# Reading a Two-Helix Binder Against a Biotin Ligase

The target is biotin–[acetyl-CoA-carboxylase] ligase from a Rhodospirillaceae bacterium.

Target sequence: MAKRVLTHVKKSDPRRSLNDIKLPDFINVIKKESTGSTNEDMALLAKQGIAPWTVVQALVQTSGRGRHGKSWDSQIGNLFMSLLLRPAVNRVRWGELSLLSAITVASTLSDYIDNQMIQVKWPNDVLINGKKIAGILLEVADFYVEEPSVIVGIGINISKAPEKFEYPVTCINEYNSDHISVDDVLISLLHHFVCWFHIWEDIGFGAIKDEWMRRAFKLDGSVSVETKNGVMSEYKFRGIDMEGAMLLDDENGNRSRIRAGKVRFL

Starting design: MSDEEEELADRFLRVWDRLKRYSSRGDKNPRWLRFYKRRLEDLLRQFLKTQFGFDDDAVERFVKDLLERLRER

A model of the two together, with the target as the first chain:
């Protein structure tokens, strides 16, 4: 029979389960069959002092998380991962990583899907022809460690589109009939992330903003935004500023900005 | 070259040096690295035009000089 798999020793990190030769040596991937949430696993590891550029990947998440208390459907055949970072830039800028993560996912998807179909929807959605294909969730890990870190959670629909009634969803296989390995998508994602991350850290957010704006879903179109009284008001979506806030013009051309809120693209 | 222009050049060279150090041992010029080299060149051209007011000839001279410095590393 063919050669047996040998346990790695000191030279090879025993937690590496992917094509180690195809990833930079500083990236460490911990693969799990099942977990509650990869972001929660990473938070615990960060409290224990694990190095940045560690990745937790799971085949299944039983309690996957989205933004605003929503859940993330985590079926086998899709990518679920969390990345730990300790950026050199000032912590007040760490929110910019959400936008960086979106263009990283978009760059990754362009390896599999026609680039013209790939859009990003403020604040953290990645879309193919208006259907959600990926979700991004940032969490700061500073309750559990003496040195704060940021955890970037990313879910990408590859082989299955989750059943959702609130918004349309899709997956890579609806646009590309080839067999697509989850591990190959992860490797591609990490290469793109390394590149955009160093551009962000050394060149600046402006480069990230420009790429994000190039991919922006319904730029210069109408959006409905909730006001203080719970009333939805209509604005023109004018992009994002240098802090990643959504820029809105009212019917008189008066500019306002929001960092969060209920937004419906019309 | 002004101090601001040299600082821009240094930042781009630093990103490129990091990317070269991070390439895998198997493929010295992988597809993803070639992709980001082109992206960095495009970003540099954009910055020179929009932030420093370079015309097309000045942009290409700057980029050529920077690529020469990159090859020496």

The structures described here are computed models, and whatever is said about binding is a computational prediction too, not a measurement.

## Around target residues H198 to R214

What happens if the starting design takes R11→K + T50→R? Binder R11, on helix 1, packs on target I203 and hydrogen-bonds to that residue's backbone. Binder T50, on helix 2, has no steady contact with the target.

This design is predicted to bind better, and both substitutions are carried forward. K11 still packs on I203 but loses the hydrogen bond. R50 now packs on target R214, although the two positive charges sit close together. The extra reach of arginine over threonine may help, but the two changes are not separated.

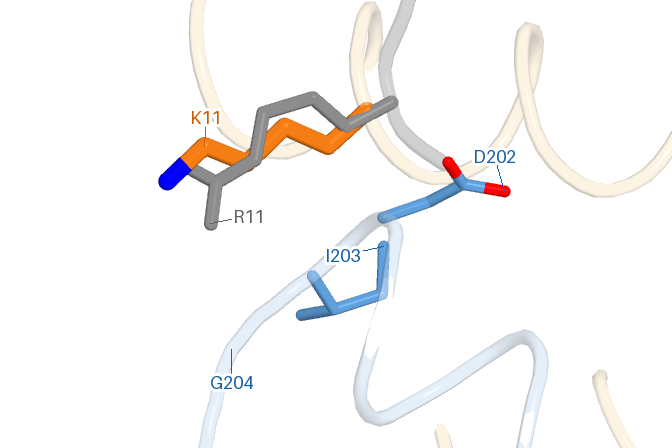
Close-up of R11→K with target residues D202, I203 and G204; the old side chain is gray, the new one orange and the target's residues blue. Here and below, any dashes link polar atoms that lie close in one sampled model; the text follows the consensus of the predictions, so the two can differ.

Next, consider L8→F + R18→K, both on helix 1. Binder L8 only grazes target I203. Binder R18 packs on H198 and forms salt bridges with E201 and D202 of the target. Does the pair help?

It is predicted to bind far worse, so the running best stays as it is. The model settles on no reliable placement, which leaves no new contacts to read. Lysine keeps the positive charge at 18, so the bulkier F8 may be the larger problem, but this design cannot show that.

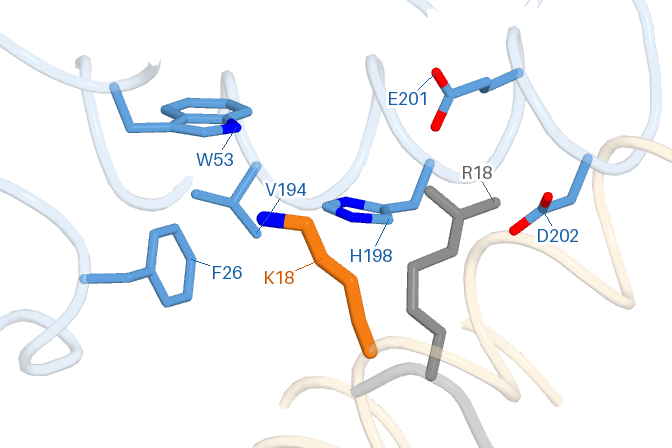
Close-up of R18→K, laid onto the earlier design's pose, with target residues F26, W53, V194, H198, E201 and D202.

How does the running best respond to L8→G + R50→V? Binder L8 has its slight touch on target I203, while binder R50 packs on target R214 despite the like charge.

The modelled interaction gets weaker, and neither substitution is kept. G8 and V50 both lack steady contacts, and binder F47 no longer packs on target A207. Binder W32 and F35 do gain packing on target H191 and H192. Both new side chains are smaller, which probably costs more contact than removing the like charge saves.

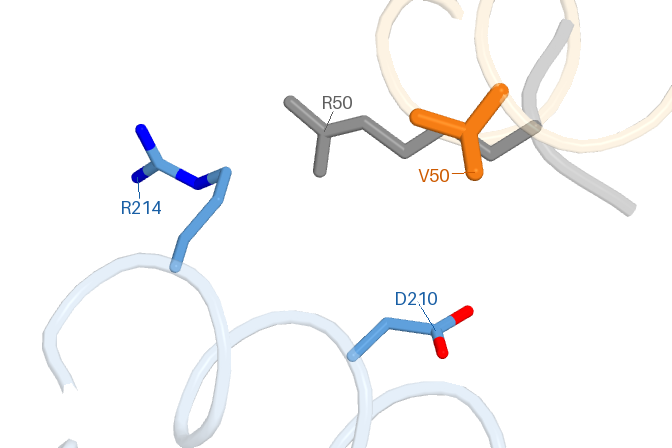
Close-up of R50→V with target residues D210 and R214.

Can the greasy side chains be trimmed with V15→A + L43→I? Binder V15, on helix 1, packs on target H198, D202 and I203. Binder L43, on helix 2, packs on target W196 and I199.

This is a far poorer predicted binder, and the running best is unchanged. No dependable pose emerges, so the contacts cannot explain the result. Alanine is smaller than valine and probably fills its spot less well; the effect of I43 stays unknown.

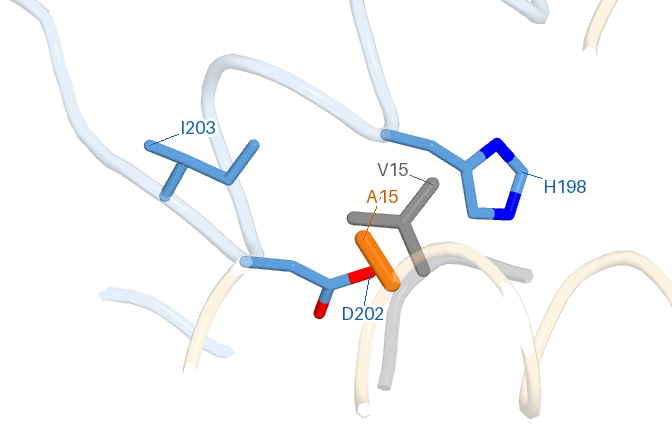
Close-up of V15→A with target residues H198, D202 and I203.

## Around target residues P24, V194 and C195

What does L19→F + Y36→T do? Binder L19, on helix 1, packs on target H198. Binder Y36, on helix 2, packs on P24, H191, V194 and C195 of the target and hydrogen-bonds to H191.

The design is predicted to bind far worse and is set aside. F19 actually reaches more of the target, packing on V194, C195 and H198. T36 keeps only a light touch on C195, and binder R18 loses its salt bridge with target E201. Threonine is probably too small to replace tyrosine's broad contact, though F19 may share the blame.

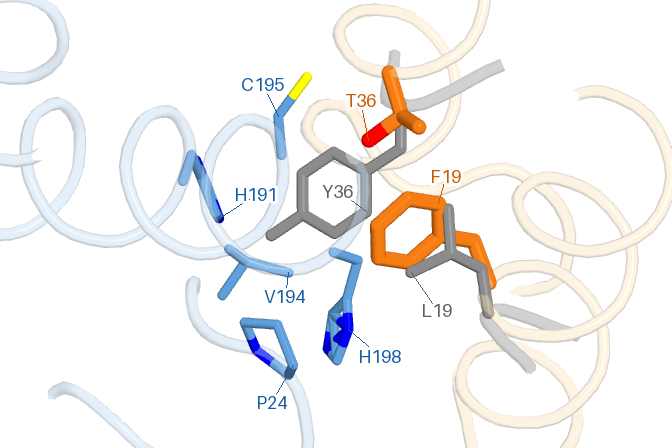
Close-up of Y36→T and L19→F with target residues P24, H191, V194, C195 and H198.

Suppose the same tyrosine is changed differently, in Y22→F + Y36→D. Binder Y22, on helix 1, packs on target F26; binder Y36 has the contacts just described. What follows?

Again the modelled interaction gets much weaker, and the running best stands. F22 packs on target P24, F26 and V194, but D36 keeps only C195, and the whole binder shifts in its pose. A small, charged aspartate is a likely poor fit where an aromatic ring had packed, although the two substitutions are not tested apart.

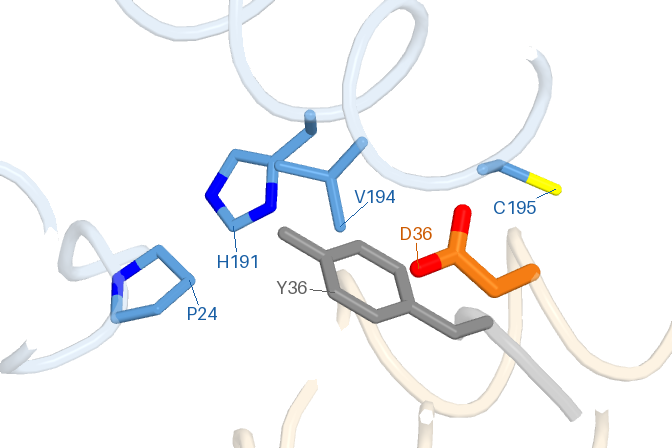
Close-up of Y36→D with target residues P24, H191, V194 and C195.

## The charged edge: target E201, D202 and D210

Now four substitutions arrive together: F12→M + R18→M + F35→Y + R50→E. In the running best, binder F12 packs on target I203, and R18 packs on H198 with salt bridges to E201 and D202. Binder F35 packs on target L18 and I21, and R50 packs on target R214. Is the combination tolerated?

It is predicted to bind far worse, and none of the four is kept. There is no trustworthy pose to inspect. M18 cannot form the salt bridges that R18 makes with two acidic residues, which is a plausible contributor, but four changes at once leave the cause open.

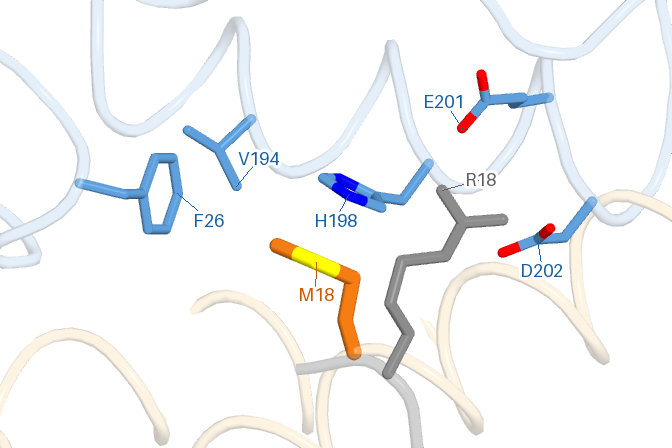
Close-up of R18→M, laid onto the earlier design's pose, with target residues F26, V194, H198, E201 and D202.

What if R18→K is paired with L43→V instead? Binder R18 still packs on target H198 and bridges E201 and D202, and binder L43 packs on target W196 and I199.

This design is predicted to bind better, and K18 and V43 join the running best. K18 keeps H198 and the salt bridge with D202, giving up the one with E201. V43 holds both of its predecessor's contacts. Nearby, binder L19 moves from target H198 to C195, and Y22 now packs on V194. Lysine probably works here because it retains the positive charge, but the gain belongs to the pair.

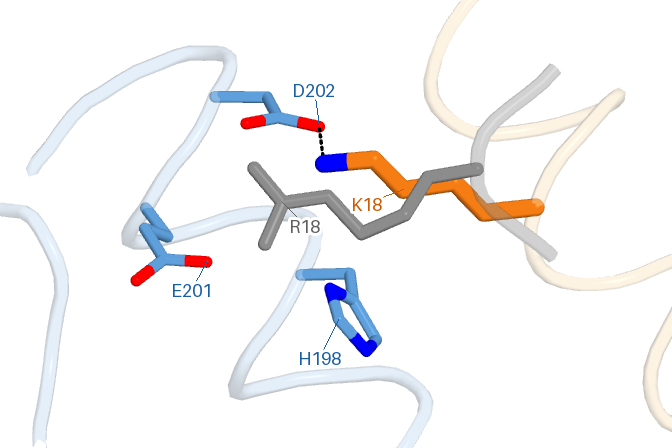
Close-up of R18→K with target residues H198, E201 and D202.

How do L40→K + R50→H fare, both on helix 2? Binder L40 packs on target I199. In the current model, binder R50 packs on target D210 and forms a salt bridge with it.

The answer is a far poorer predicted binder, so both residues stay as they were. The model finds no convincing pose. K40 would place a charge where leucine had met a greasy isoleucine, a likely mismatch; what H50 adds to the loss cannot be told.

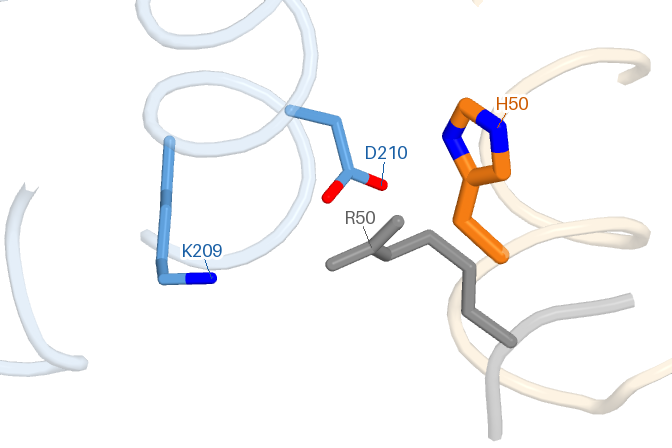
Close-up of R50→H with target residues K209 and D210.

## Around target residues L18 to I21

What comes of F12→T + N29→D + W32→L + F47→M? Binder F12 packs on target I203, and N29, in the loop between the helices, has no steady contact. Binder W32 packs on target I21, S188 and H191 and hydrogen-bonds to H191. Binder F47 packs on target A207.

The modelled interaction gets stronger, and all four substitutions are carried forward. T12 merely brushes I203, D29 packs on I21, L32 keeps I21 and H191, and M47 reaches both I203 and A207. Binder R31 gains a salt bridge with target D20, while Y36 loses its hydrogen bond to H191. That new pairing of opposite charges may help, but no single substitution can be credited.

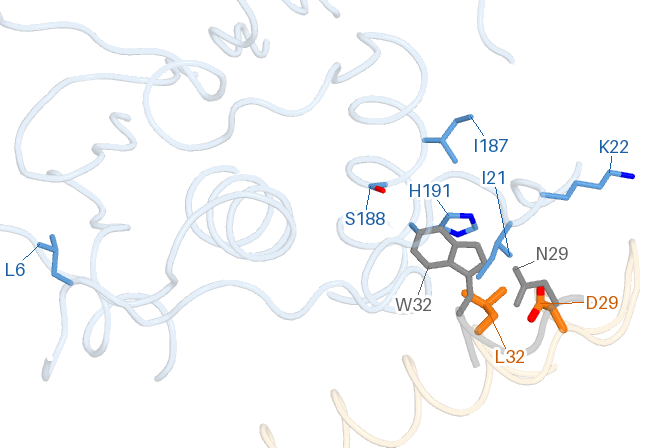
Close-up of W32→L and N29→D with target residues L6, I21, K22, I187, S188 and H191.

Would V15→Q + D29→R improve on that? Binder V15 now packs on target H198, I199, D202 and I203, and binder D29 packs on target I21.

It is predicted to bind far worse, and the running best stays. Q15 still packs on H198, I199 and I203, but R29 has no steady contact. Binder K28 gains a salt bridge with target D20, while Y22 loses its hydrogen bond to target H198. Polar glutamine probably suits I199 and I203 less well than valine does, though R29 may matter too.

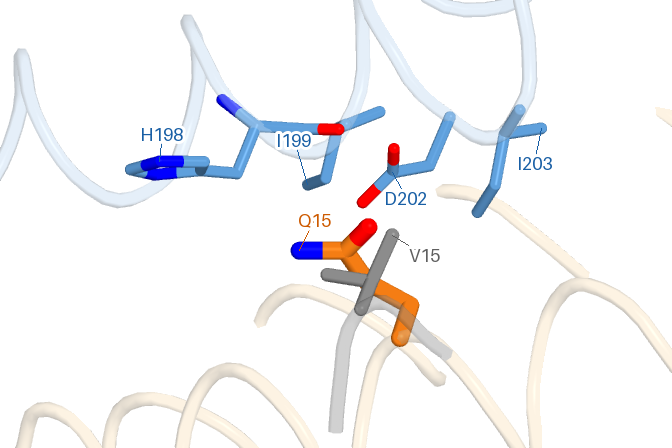
Close-up of V15→Q with target residues H198, I199, D202 and I203.

What about D29→V + F35→T? Binder D29 packs on target I21. Binder F35, on helix 2, packs on target L18, H192 and C195.

The predicted binding is about the same, so the running best is retained. V29 has no steady contact and T35 keeps only L18, while Y22's hydrogen bond to target H198 disappears. Binder K28 gains a salt bridge with target D20, and this attraction of opposite charges may offset some of the loss.

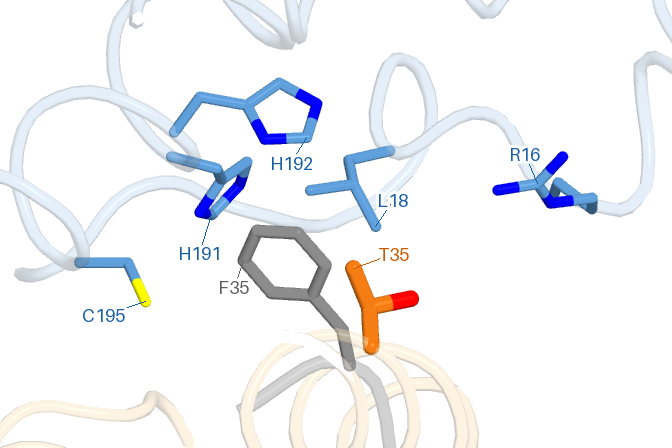
Close-up of F35→T with target residues R16, L18, H191, H192 and C195.

Four positions change next: D29→S + L32→V + Y36→F + Q51→F. Binder D29 packs on target I21, L32 on I21 and H191, and Y36 on C195. Binder Q51, far along helix 2, packs on target G206 and hydrogen-bonds to its backbone and to D210. Does the set hold together?

It is predicted to bind far worse, and nothing is kept. S29 hardly meets I21, V32 loses H191, and F36 still packs on C195. F51 only skims G206 and D210, and the pose shifts. Phenylalanine's side chain cannot form glutamine's hydrogen bonds, a likely part of the loss, but the four effects are tangled.

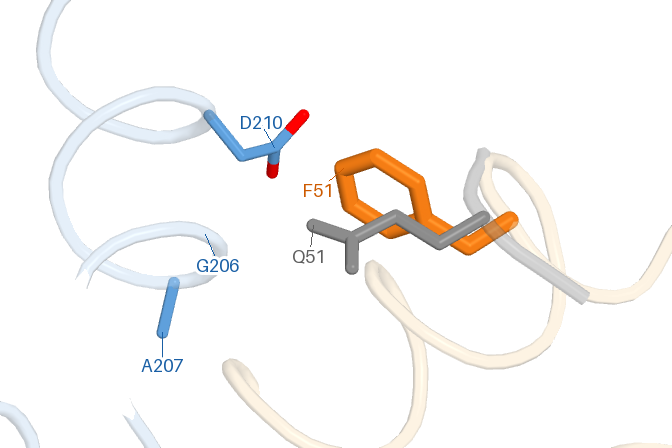
Close-up of Q51→F with target residues G206, A207 and D210.

Is anything gained by L32→M + D42→N? Binder L32 packs on target I21 and H191. Binder D42, on helix 2, lies near target E211, which carries the same negative charge.

This is a poorer predicted binder, and both substitutions are dropped. M32 packs on the same two residues, and N42 has no steady contact. Removing the like charge might have been expected to help, so the contacts do not explain the result.

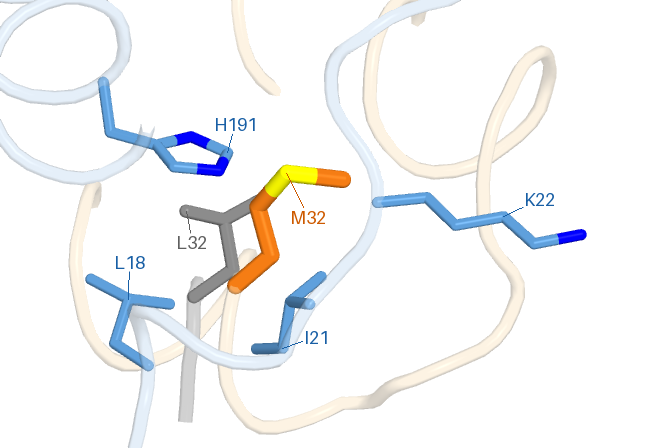
Close-up of L32→M with target residues L18, I21, K22 and H191.

And if L32→M is joined by F35→A? Binder L32 packs on target I21 and H191, and binder F35 on target L18, H192 and C195.

The design is predicted to bind worse, leaving the running best in place. M32 again matches leucine's contacts, but A35 retains only L18, and D29 lets go of target I21. Binder Y36 regains a hydrogen bond to target H191. Alanine's small size probably accounts for some of the loss at 35, with M32's share unresolved.

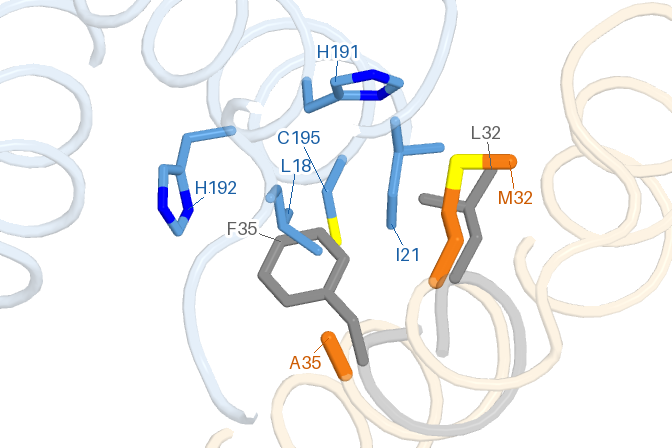
Close-up of L32→M and F35→A with target residues L18, I21, H191, H192 and C195.

## Target G206 to D210, and back to H198

What does R25→Q + M47→A change? Binder R25, on helix 1, lightly touches target D25 and F26. Binder M47, on helix 2, packs on target I203 and A207.

Predicted binding stays level, and the running best is kept. Q25 makes similar light contacts, adding P24, while A47 barely meets D210. Binder Q51 loses its hydrogen bonds to target G206 and D210, but R50 gains packing on G206 and a salt bridge with D210. The new attraction between opposite charges may compensate for what is lost.

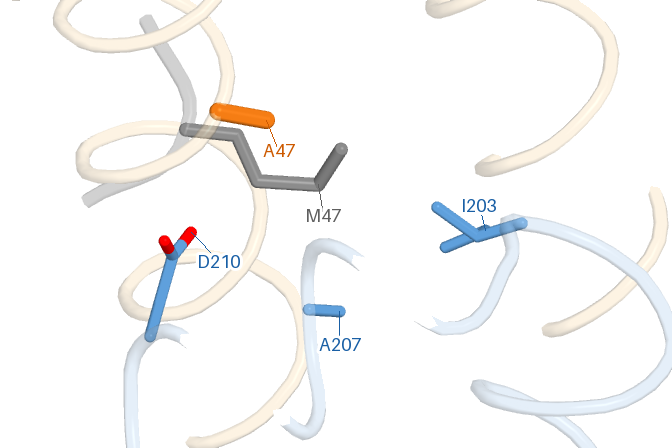
Close-up of M47→A with target residues I203, A207 and D210.

Can V15→A + Q51→E be accommodated? Binder V15 packs on target H198, I199, D202 and I203. Binder Q51 packs on target G206 and hydrogen-bonds to its backbone and to D210.

The pair is predicted to bind far worse, and the running best is untouched. The model gives no pose worth reading. E51 would bring a negative charge towards acidic D210, a likely source of repulsion, but A15 could be equally responsible.

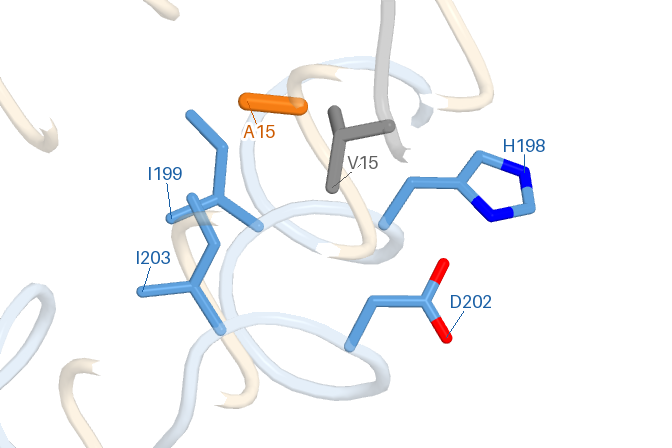
Close-up of V15→A, laid onto the earlier design's pose, with target residues H198, I199, D202 and I203.

What is the effect of L19→I + D29→E? Binder L19 packs on target C195 and H198, and binder D29 packs on target I21.

The modelled interaction gets weaker, and neither substitution is adopted. I19 scarcely touches C195 and loses H198, while E29 still packs on I21. Binder F35 also loses C195, although Y36 gains a hydrogen bond to the backbone of target H191. Isoleucine is as greasy as leucine, so its different shape may be what costs contact.

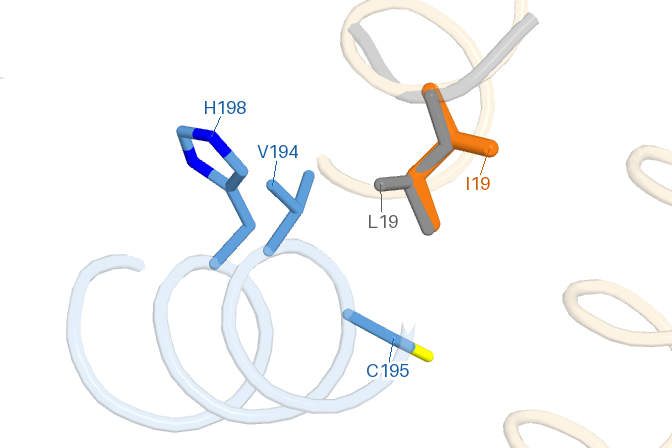
Close-up of L19→I with target residues V194, C195 and H198.

## The complete interface

The best design overall is the one that took F12→T + N29→D + W32→L + F47→M, on top of R11→K, T50→R, R18→K and L43→V. It is predicted to bind far better than the starting design.

Final design: MSDEEEELADKTLRVWDKLKRYSSRGDKDPRLLRFYKRRLEDVLRQMLKRQFGFDDDAVERFVKDLLERLRER

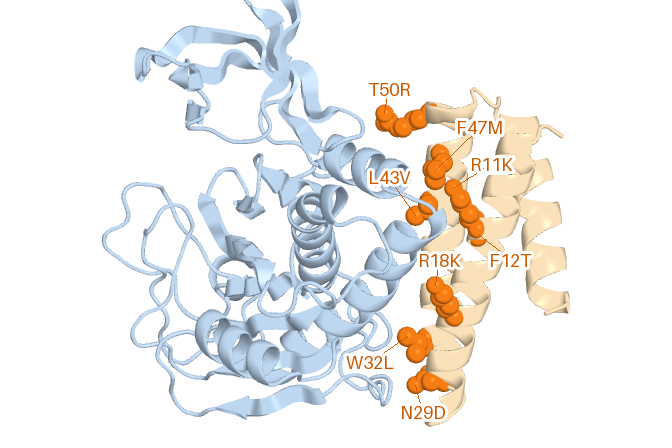
The whole final complex, with the target pale blue, the binder pale orange, and the side chains that differ from the start shown as orange spheres.

## What this target wants from a binder

The predictions favor a greasy core flanked by well-placed charge and polarity. On helix 1, V15 and L19 should stay: alanine or glutamine at 15, and phenylalanine or isoleucine at 19, appear only in designs predicted to be worse. On helix 2, keep Y36, since threonine, aspartate and phenylalanine all accompany large predicted losses. L40 looks best left greasy, and valine serves well at 43.

Around that core, a positive charge at 18 suits target D202, and arginine at 50 can pair with target D210. Q51 is worth keeping for its hydrogen bonds to target G206 and D210. Leucine at 32 is favored over methionine or valine. Positions 29, 35 and 47 seem more forgiving, as each has a replacement in a design predicted to be about equal, but that does not extend to every side chain.

Avoid shrinking the core, putting charge into it, or placing negative charge near target D210. Because every design changes at least two residues, these lessons are leads for single-substitution tests, not settled rules.